Q: The starting design is an 88-residue minibinder against a nuclear transport factor 2 family protein from Actinomycetota.

Target: MNPREGIERLLFDYCDGIDRGDFESTANLFGEAGLYGLVGSGAAEGAQQVLATFHASVRTYDGLPRTRHVVTNVVIDVHESQTSGTARSYITVLHQAPGCTLAPVVGGTYHDRVHLVDGQWQFAERRMIIELIGDMSTHLKTSPF

Starting binder: QNRPKLIKLGFLKFKKYIEENPDEDLKKRFGEEILKMFKDFIKEATETIMNLPAEEFSKKAEEILKKNYGKHVNFFLFFFYLFGLFYQ

A model of the two together, with the target as the first chain:
């Protein structure tokens, strides 16, 4: 697998893992020392602290978050070594609480440093800028469809 | 968007969350070491700073965290900020 494909899979595995409610596997994408945080803020370091932040930020309903993390506008730069790189992407989070309509709740940008560890691409650092926040009170809506 | 307000809100929500969840579940979600630090901080903050306005609460919470937990201070503030921003 070439490095670009490996980095793309890492980005999508993060989204898929969160949306499945598999927070442990998703947190393990950061390894023992990967940083997860907001730009201009503190950070979780390593999978256990990252796992804690997922429990802080992602509500679940019978083990499922009822979200869709949509990553777009992906720009990947592979470093000359072929064992590290950077990624920048947009993140849009859609959410449908029980009894509510589907709504966008977060819009932001990911700034990632990534590296190859024992044949696996992992986050060395993932920083998010949260730029857009939905108003959940306006999405208390009606149709069960 | 007021960061000190979100940090205090996150503290209050998480304090209630700790009270409402079985300890075994909390250990799985946060780990025993981190959970112990959270509980110890919540106890001290509840006794000394919980009733302060958000800006003063945030400053004094940071002082307590620096004194007792050193390198973890930024993680705690980040965690409470996230809990305030996202946890319902």
């Amino acid at each position: 697998m070439n490095p670009r494909e490996g980095i793309e899979r890492l980005l999508f595995d993060y989204c898929d893992g969160i949306d499945r409610g598999d927070f442990e596997s998703t947190a393990n994408l950061f390894g023992e020392a990967g940083l997860y945080g907001l730009v201009g803020s503190g950070a979780a370091e390593g999978a256990q602290q990252v796992l804690a932040t997922f429990h802080a930020s992602v509500r679940t309903y019978d083990g499922l978050p009822r979200t869709r993390h949509v990553v777009t506008n992906v720009v990947i730069d592979v470093h000359e070594s072929q064992t590290s790189g950077t990624a920048r992407s947009y993140i849009t989070v859609l959410h449908q609480a029980p009894g509510c309509t589907l709504a966008p709740v977060v819009g932001g940008t990911y700034h990632d440093r990534v590296h190859l560890v024992d044949g696996q691409w992992q986050f060395a650092e993932r920083r998010m800028i949260i730029e857009l926040i939905g108003d959940m009170s306006t999405h208390l809506k009606t149709s069960p469809f | 968007q007021n960061r000190p307000k979100l940090i205090k809100l996150g503290f209050l929500k998480f304090k209630k969350y700790i009270e409402e969840n079985p300890d075994e579940d909390l250990k799985k979600r946060f780990g025993e070491e981190i959970l112990k630090m959270f509980k110890d901080f919540i106890k001290e903050a509840t006794e000394t700073i919980m009733n302060l306005p958000a800006e003063e609460f945030s400053k004094k919470a940071e002082e307590i965290l620096k004194k007792n937990y050193g390198k973890h201070v930024n993680f705690f503030l980040f965690f409470f900020y996230l809990f305030g921003l996202f946890y319902q």

How does the binder sit?

A: Its fifth helix supplies most of the interface. Phe75 rests on target Ala44 and Gln49, Phe78 covers the patch around target Tyr36 and Leu38, and binder Phe79, Tyr81, Leu82, Phe83 and Phe86 extend this largely hydrophobic face. From the second and third helices, Arg29, Phe30 and Ile34 meet the target helix between Gln48 and His55. All structures here are models, and the binding effects estimated from them have not been tested experimentally.

Q: What does Ile34Ala + Leu82Tyr do to the binder?

A: It is predicted to impair binding severely. Ile34 originally touches target Gln48 and Gln49, and Leu82 touches target Thr53, but the mutant cannot be placed reliably. Alanine may leave a gap, or tyrosine may crowd its neighbors.

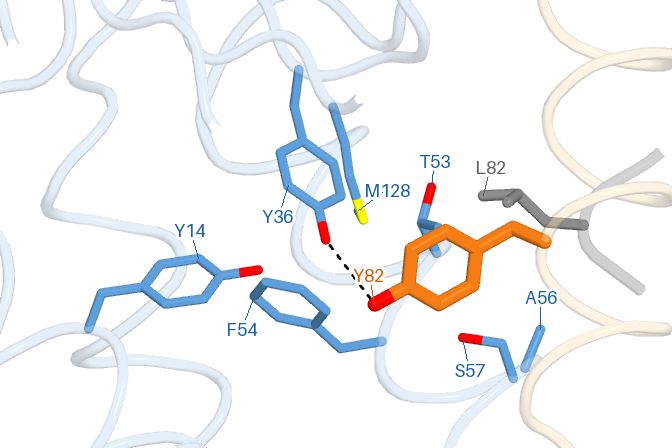
Leu82Tyr is shown near target Tyr36, Thr53 and Ser57, with the old side chain gray, the new one orange and target residues blue. Each close-up shows one of several predicted models, with close polar atoms joined by dashes; the description keeps to bonds found in a majority of the models.

Q: And Arg3Lys + Phe83Tyr + Tyr87Phe?

A: Predicted binding is greatly impaired. Lys3 only grazes the target, as arginine does, and Tyr83 stays on target Ala56. Phe87 gains contact from target Ala56 to Arg59, but Phe30 loses its backbone hydrogen bond to target Gln48, and binder Phe79 and Leu82 lose some packing. The tail's gain may come at the center's expense.

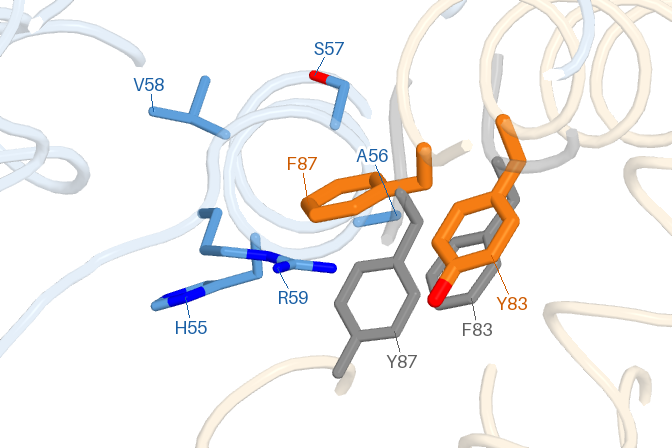
Phe83Tyr + Tyr87Phe appears beside target His55 through Arg59.

Q: What about Arg29Thr + Phe30Leu, in the second helix?

A: This pair is expected to impair binding sharply. Both original residues lean on target His55, and Phe30 also meets target Ala52. Shorter side chains might cover this helix poorly, though there is no dependable bound arrangement to inspect.

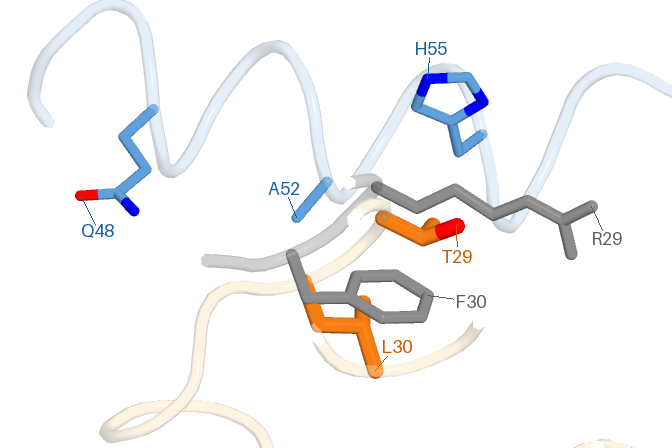
Arg29Thr + Phe30Leu is drawn with target Gln48, Ala52 and His55.

Q: How does Lys28Arg + Phe78Ile fare?

A: It is predicted to impair binding. Position 28 gives up a faint touch on target Leu51. Where Phe78 spreads across target Tyr36, Gly37, Leu38, Gly42, Ala43 and Thr53, Ile78 keeps only target Leu38, so a side chain branching close to the backbone may fit this patch poorly.

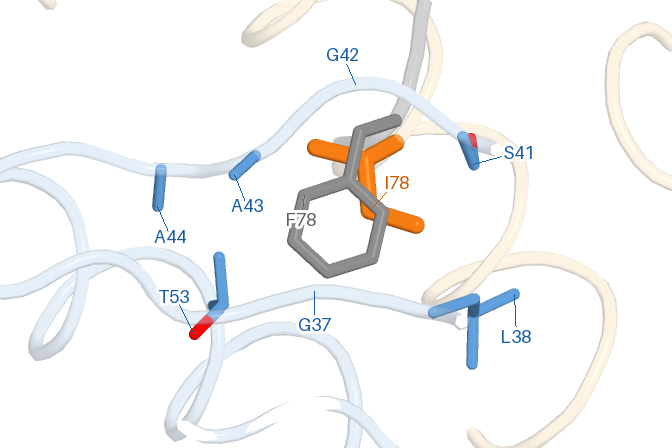
Phe78Ile is shown with target Leu38, Gly42, Ala43 and Thr53.

Q: What follows from Phe75Leu + Phe86Asn?

A: These swaps are predicted to impair binding heavily. Phe75 normally lies against target Ala44 and Gln49, and Phe86 against target Ser57, Val106 and Ile130. The mutant's placement is uncertain, but removing a ring from each end of the binding face probably sacrifices too much nonpolar surface.

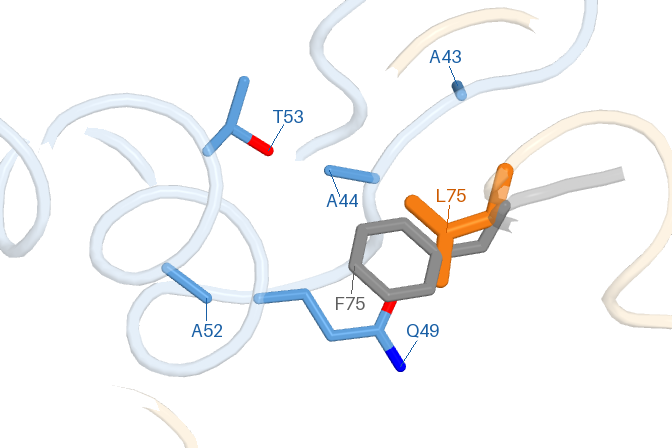
Phe75Leu is pictured beside target Ala44, Gln49 and Ala52.

Q: What happens with Arg29Asn + Phe83Val?

A: Binding is predicted to improve, making this the incumbent, the best design so far and the base for further swaps. Asn29 keeps the packing on target His55 and adds a hydrogen bond to it. Val83 still touches target Ala56, which binder Phe14 now reaches too. Less bulk at 83 may let the surfaces settle together, but this mutant cannot separate the swaps.

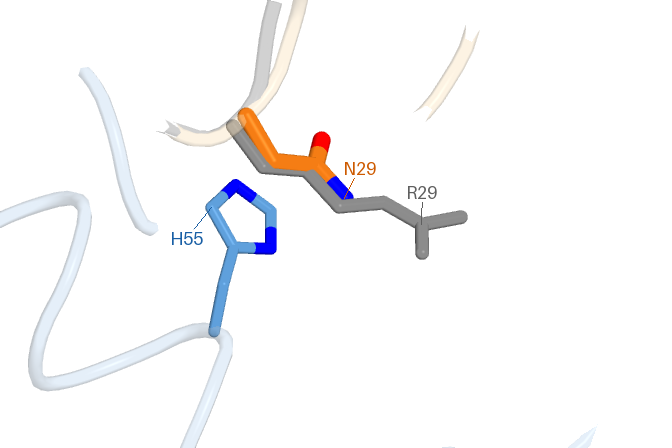
Arg29Asn is shown next to target His55.

Q: And Phe30Leu + Ile34Asn + Phe78Leu on that background?

A: The combination is expected to impair binding greatly. Position 30 leaves target Ala52, His55 and Ala56 for target Phe145, while Asn34 lets go of target Gln48 and Gln49. Leu78 retains part of the old patch. Losing the hydrophobic cover over the target helix is a plausible cause.

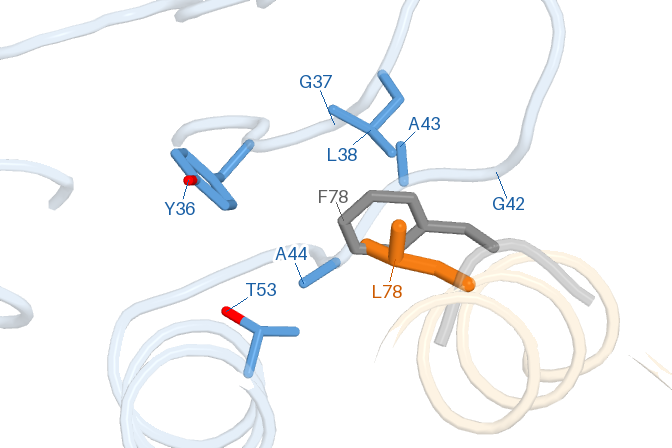
Phe78Leu appears among target Tyr36, Leu38, Ala43 and Thr53.

Q: What does His72Asn + Asn74Ser + Tyr87His do?

A: It is predicted to improve binding, and all three swaps join the incumbent. Each old residue only brushes the target. Now Asn72 hydrogen-bonds to target Gln49, Ser74 to the backbone of target Ala43, and His87, in the tail, to the backbone of target Ala56 while resting on target Phe145. Although Asn29 loses its hydrogen bond, polar groups of suitable reach seem useful around the hydrophobic face.

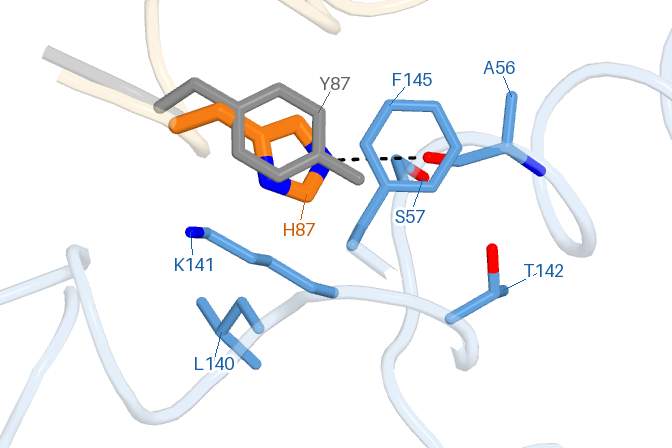
Tyr87His is drawn with target Ala56, Ser57, Leu140 and Phe145.

Q: How about Phe79Val alone?

A: Predicted binding improves, so Val79 is carried forward. Phe79 touches target Ala52, Thr53 and Ala56. Valine keeps only Thr53, while binder Phe75 picks up target Ala52. The ring at 79 may be bulkier than this closely packed spot needs, so more contacts from one residue need not mean a better interface.

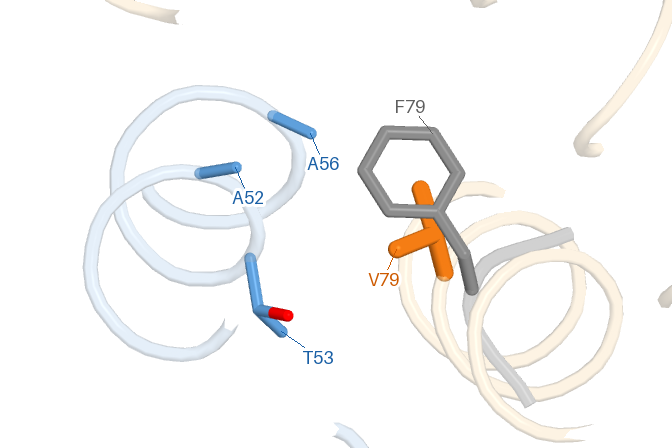
Phe79Val is shown facing target Ala52, Thr53 and Ala56.

Q: What comes of Phe78His + Gln88Arg?

A: The mutant is predicted to impair binding. His78 covers much the same patch as phenylalanine and adds hydrogen bonds to the backbone of target Tyr36 and Gly42, but loses target Met128. Arg88 grazes target Ile133, where glutamine has no lasting contact. The new bonds may not repay the cost of burying a polar ring.

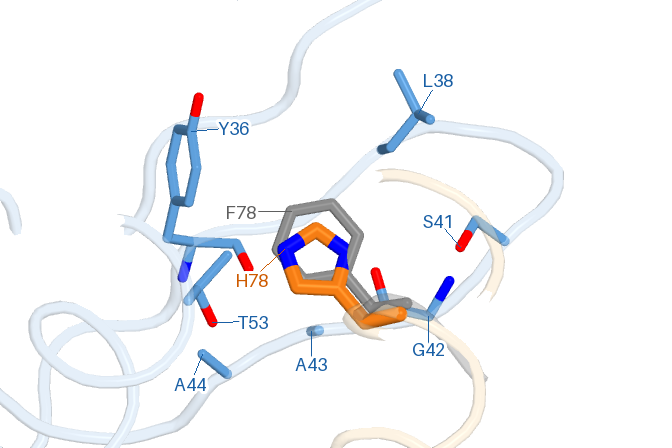
Phe78His is pictured with target Tyr36, Leu38, Gly42 and Thr53.

Q: And Asn29Arg + Ser74Gly + Val83Phe, which restores two starting residues?

A: Expected binding is strongly impaired. Arg29 still meets target His55 and Phe83 target Ala56, while Gly74 has a looser hold on target Gly42 than serine. Binder Phe14 and Phe30 lose target Ala56, and binder Ile34 loses target Ala52. The large ring may prop the surfaces apart, and glycine may also weaken the helix.

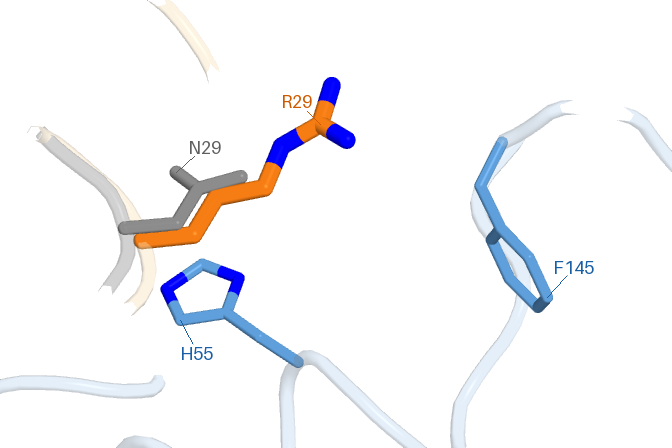
Asn29Arg appears with target His55 and Phe145.

Q: What about Ile34Leu + Asn72Gln + Phe75Gly?

A: It is predicted to impair binding severely. In the incumbent, all three positions converge on target Gln49, with Ile34 and Phe75 also covering target Ala52. No trustworthy complex emerges for the mutant. Removing the whole Phe75 side chain is a likely contributor, though its effect is not isolated.

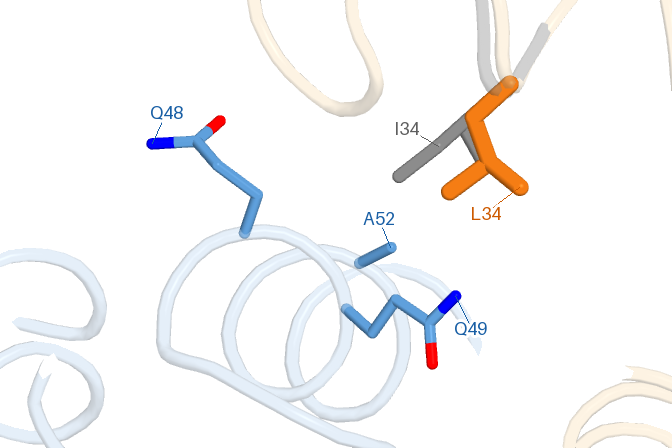
Ile34Leu, overlaid on the incumbent's pose, is shown near target Gln48, Gln49 and Ala52.

Q: What does Ile34Asn do by itself?

A: This swap is expected to impair binding. Isoleucine sits against target Gln48, Gln49 and Ala52, whereas asparagine only skims Gln48 and Ala52. Glutamines have nonpolar stems beneath their polar tips, which may explain why a hydrophobic partner suits this spot.

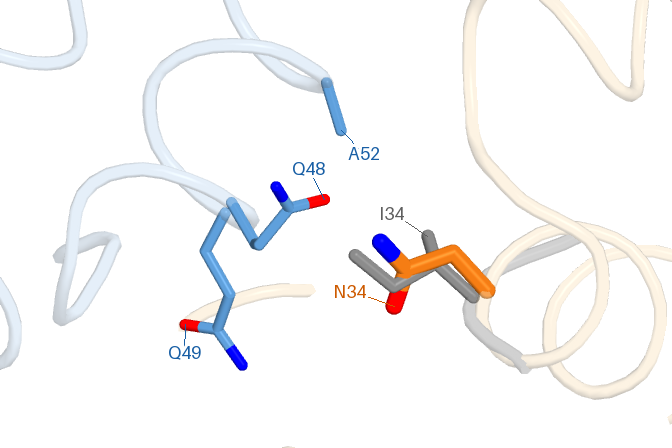
Ile34Asn is drawn beside target Gln48, Gln49 and Ala52.

Q: How does Asp25Glu + Val73Ala + Phe78Leu fare?

A: It is predicted to improve binding and becomes the incumbent. Positions 25 and 73 have no consistent target contact before or after, so contacts cannot explain any part they play. Leu78 keeps target Tyr36 and Thr53, trading target Gly37, Leu38 and Met128 for Gly42, Ala43 and Ala44. Binder Arg3 gains hydrogen bonds to the backbone of target Gly40 and Ser41. Leucine appears to fit here, suggesting that its earlier poor showing owes more to the accompanying swaps at 30 and 34.

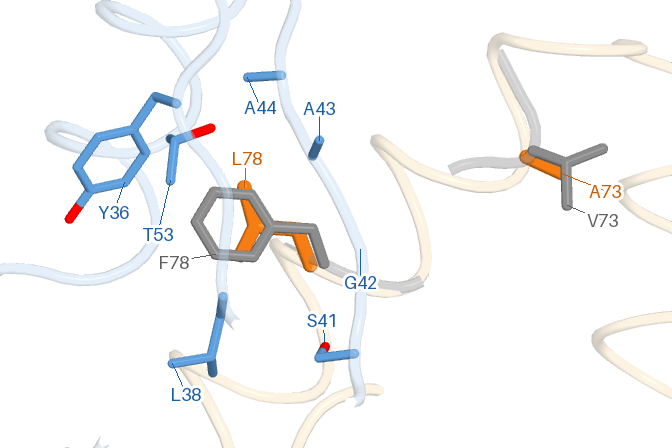
Val73Ala + Phe78Leu is shown with target Tyr36, Gly42, Ala43, Ala44 and Thr53.

Q: And Asn29Arg on its own?

A: Predicted binding is essentially unchanged, and the incumbent keeps Asn29. Either side chain rests on target His55. This suggests that position 83 matters more than 29 in the mutants that change both.

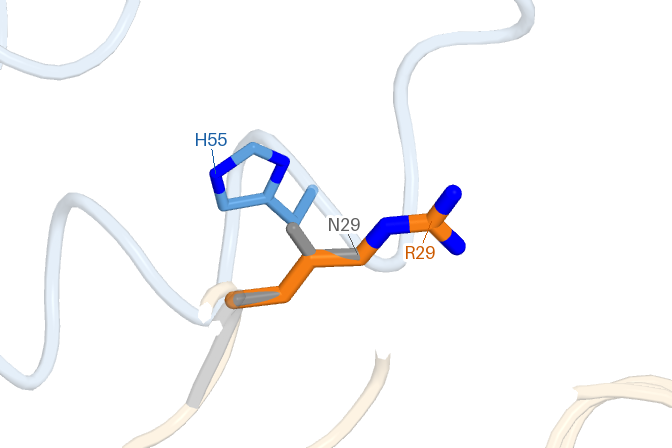
Asn29Arg is pictured against target His55.

Q: What happens with Asn72Ile + Val83Ala?

A: The pair is predicted to impair binding greatly. Ile72 cannot make asparagine's hydrogen bond to target Gln49, and position 83 moves from target Ala56 to Ser57. The binder shifts, losing the Arg3 hydrogen bonds and the contact of Ile34 with target Gln49. The missing polar anchor, an undersized residue at 83, or both could be responsible.

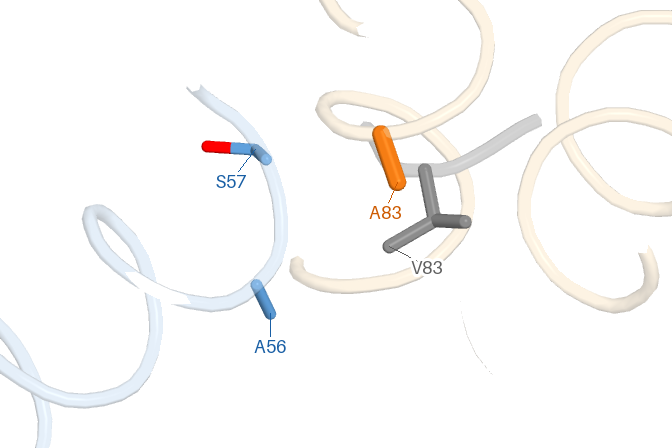
Val83Ala appears beside target Ala56 and Ser57.

Q: What about Ile34Trp + Phe75Tyr + Val83Leu?

A: Together they are expected to impair binding sharply. Trp34 keeps just a faint touch on target Gln49 in place of isoleucine's packing. Tyr75 gains hydrogen bonds to target Thr53 and the Gln49 backbone but loses a backbone bond with target Ala43, and Leu83 reaches target Ser57 as well as Ala56. Binder Arg3 loses its hydrogen bonds and Phe30 leaves target His55, so the added bulk probably disturbs the wider fit.

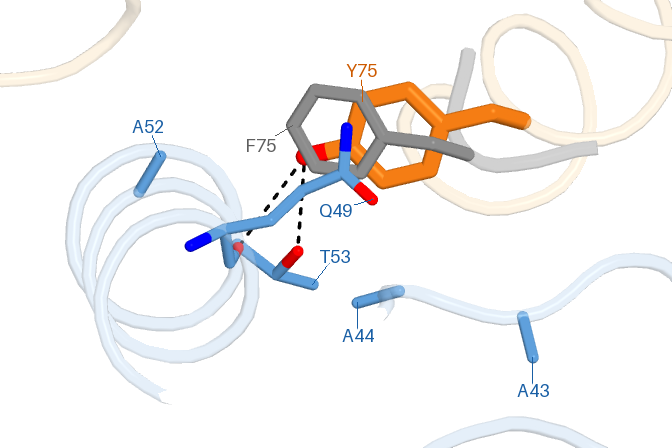
Phe75Tyr is drawn with target Ala43, Ala44, Gln49 and Thr53.

Q: Which design is best overall?

A: The incumbent carrying Asp25Glu + Arg29Asn + His72Asn + Val73Ala + Asn74Ser + Phe78Leu + Phe79Val + Phe83Val + Tyr87His. It is predicted to bind far better than the start, with a confidently modeled interface.

Final binder: QNRPKLIKLGFLKFKKYIEENPDEELKKNFGEEILKMFKDFIKEATETIMNLPAEEFSKKAEEILKKNYGKNASFFLLVFYLVGLFHQ

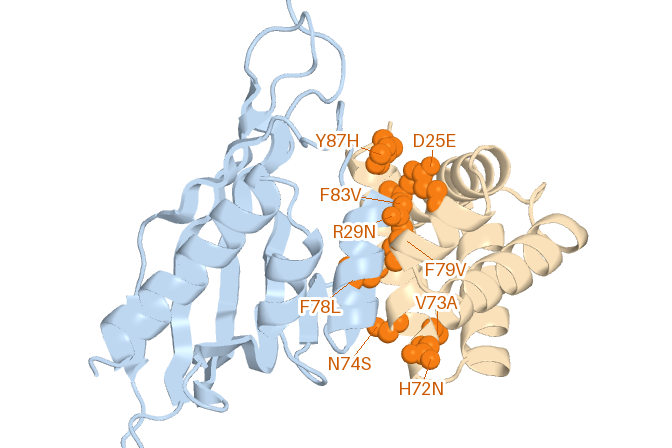
The whole final complex is shown with the target pale blue, the binder pale orange and side chains that differ from the start as orange spheres.

Q: What does this target want from a binder?

A: The predictions favor a close-fitting hydrophobic face. Binder Phe30, Ile34 and Phe75 cover the target helix from Gln48 to Ala56, and every mutant altering them fares worse, though only position 34 is changed alone. Leucine or phenylalanine suits 78, beside target Tyr36, while Phe86 reaches target Val106 and Met136. Compact valines are favored at 79 and, with less direct evidence, at 83.

Around that face, the models favor hydrogen bonds: Asn72 to target Gln49, and Arg3, Ser74 and His87 to the target backbone. Position 29 accepts asparagine or arginine. The predictions argue against asparagine at 34 and, from combined swaps, against isoleucine or histidine at 78 and aromatic rings or alanine at 83. Extra hydrogen bonds in the middle of the face do not appear to make up for a poorer hydrophobic fit.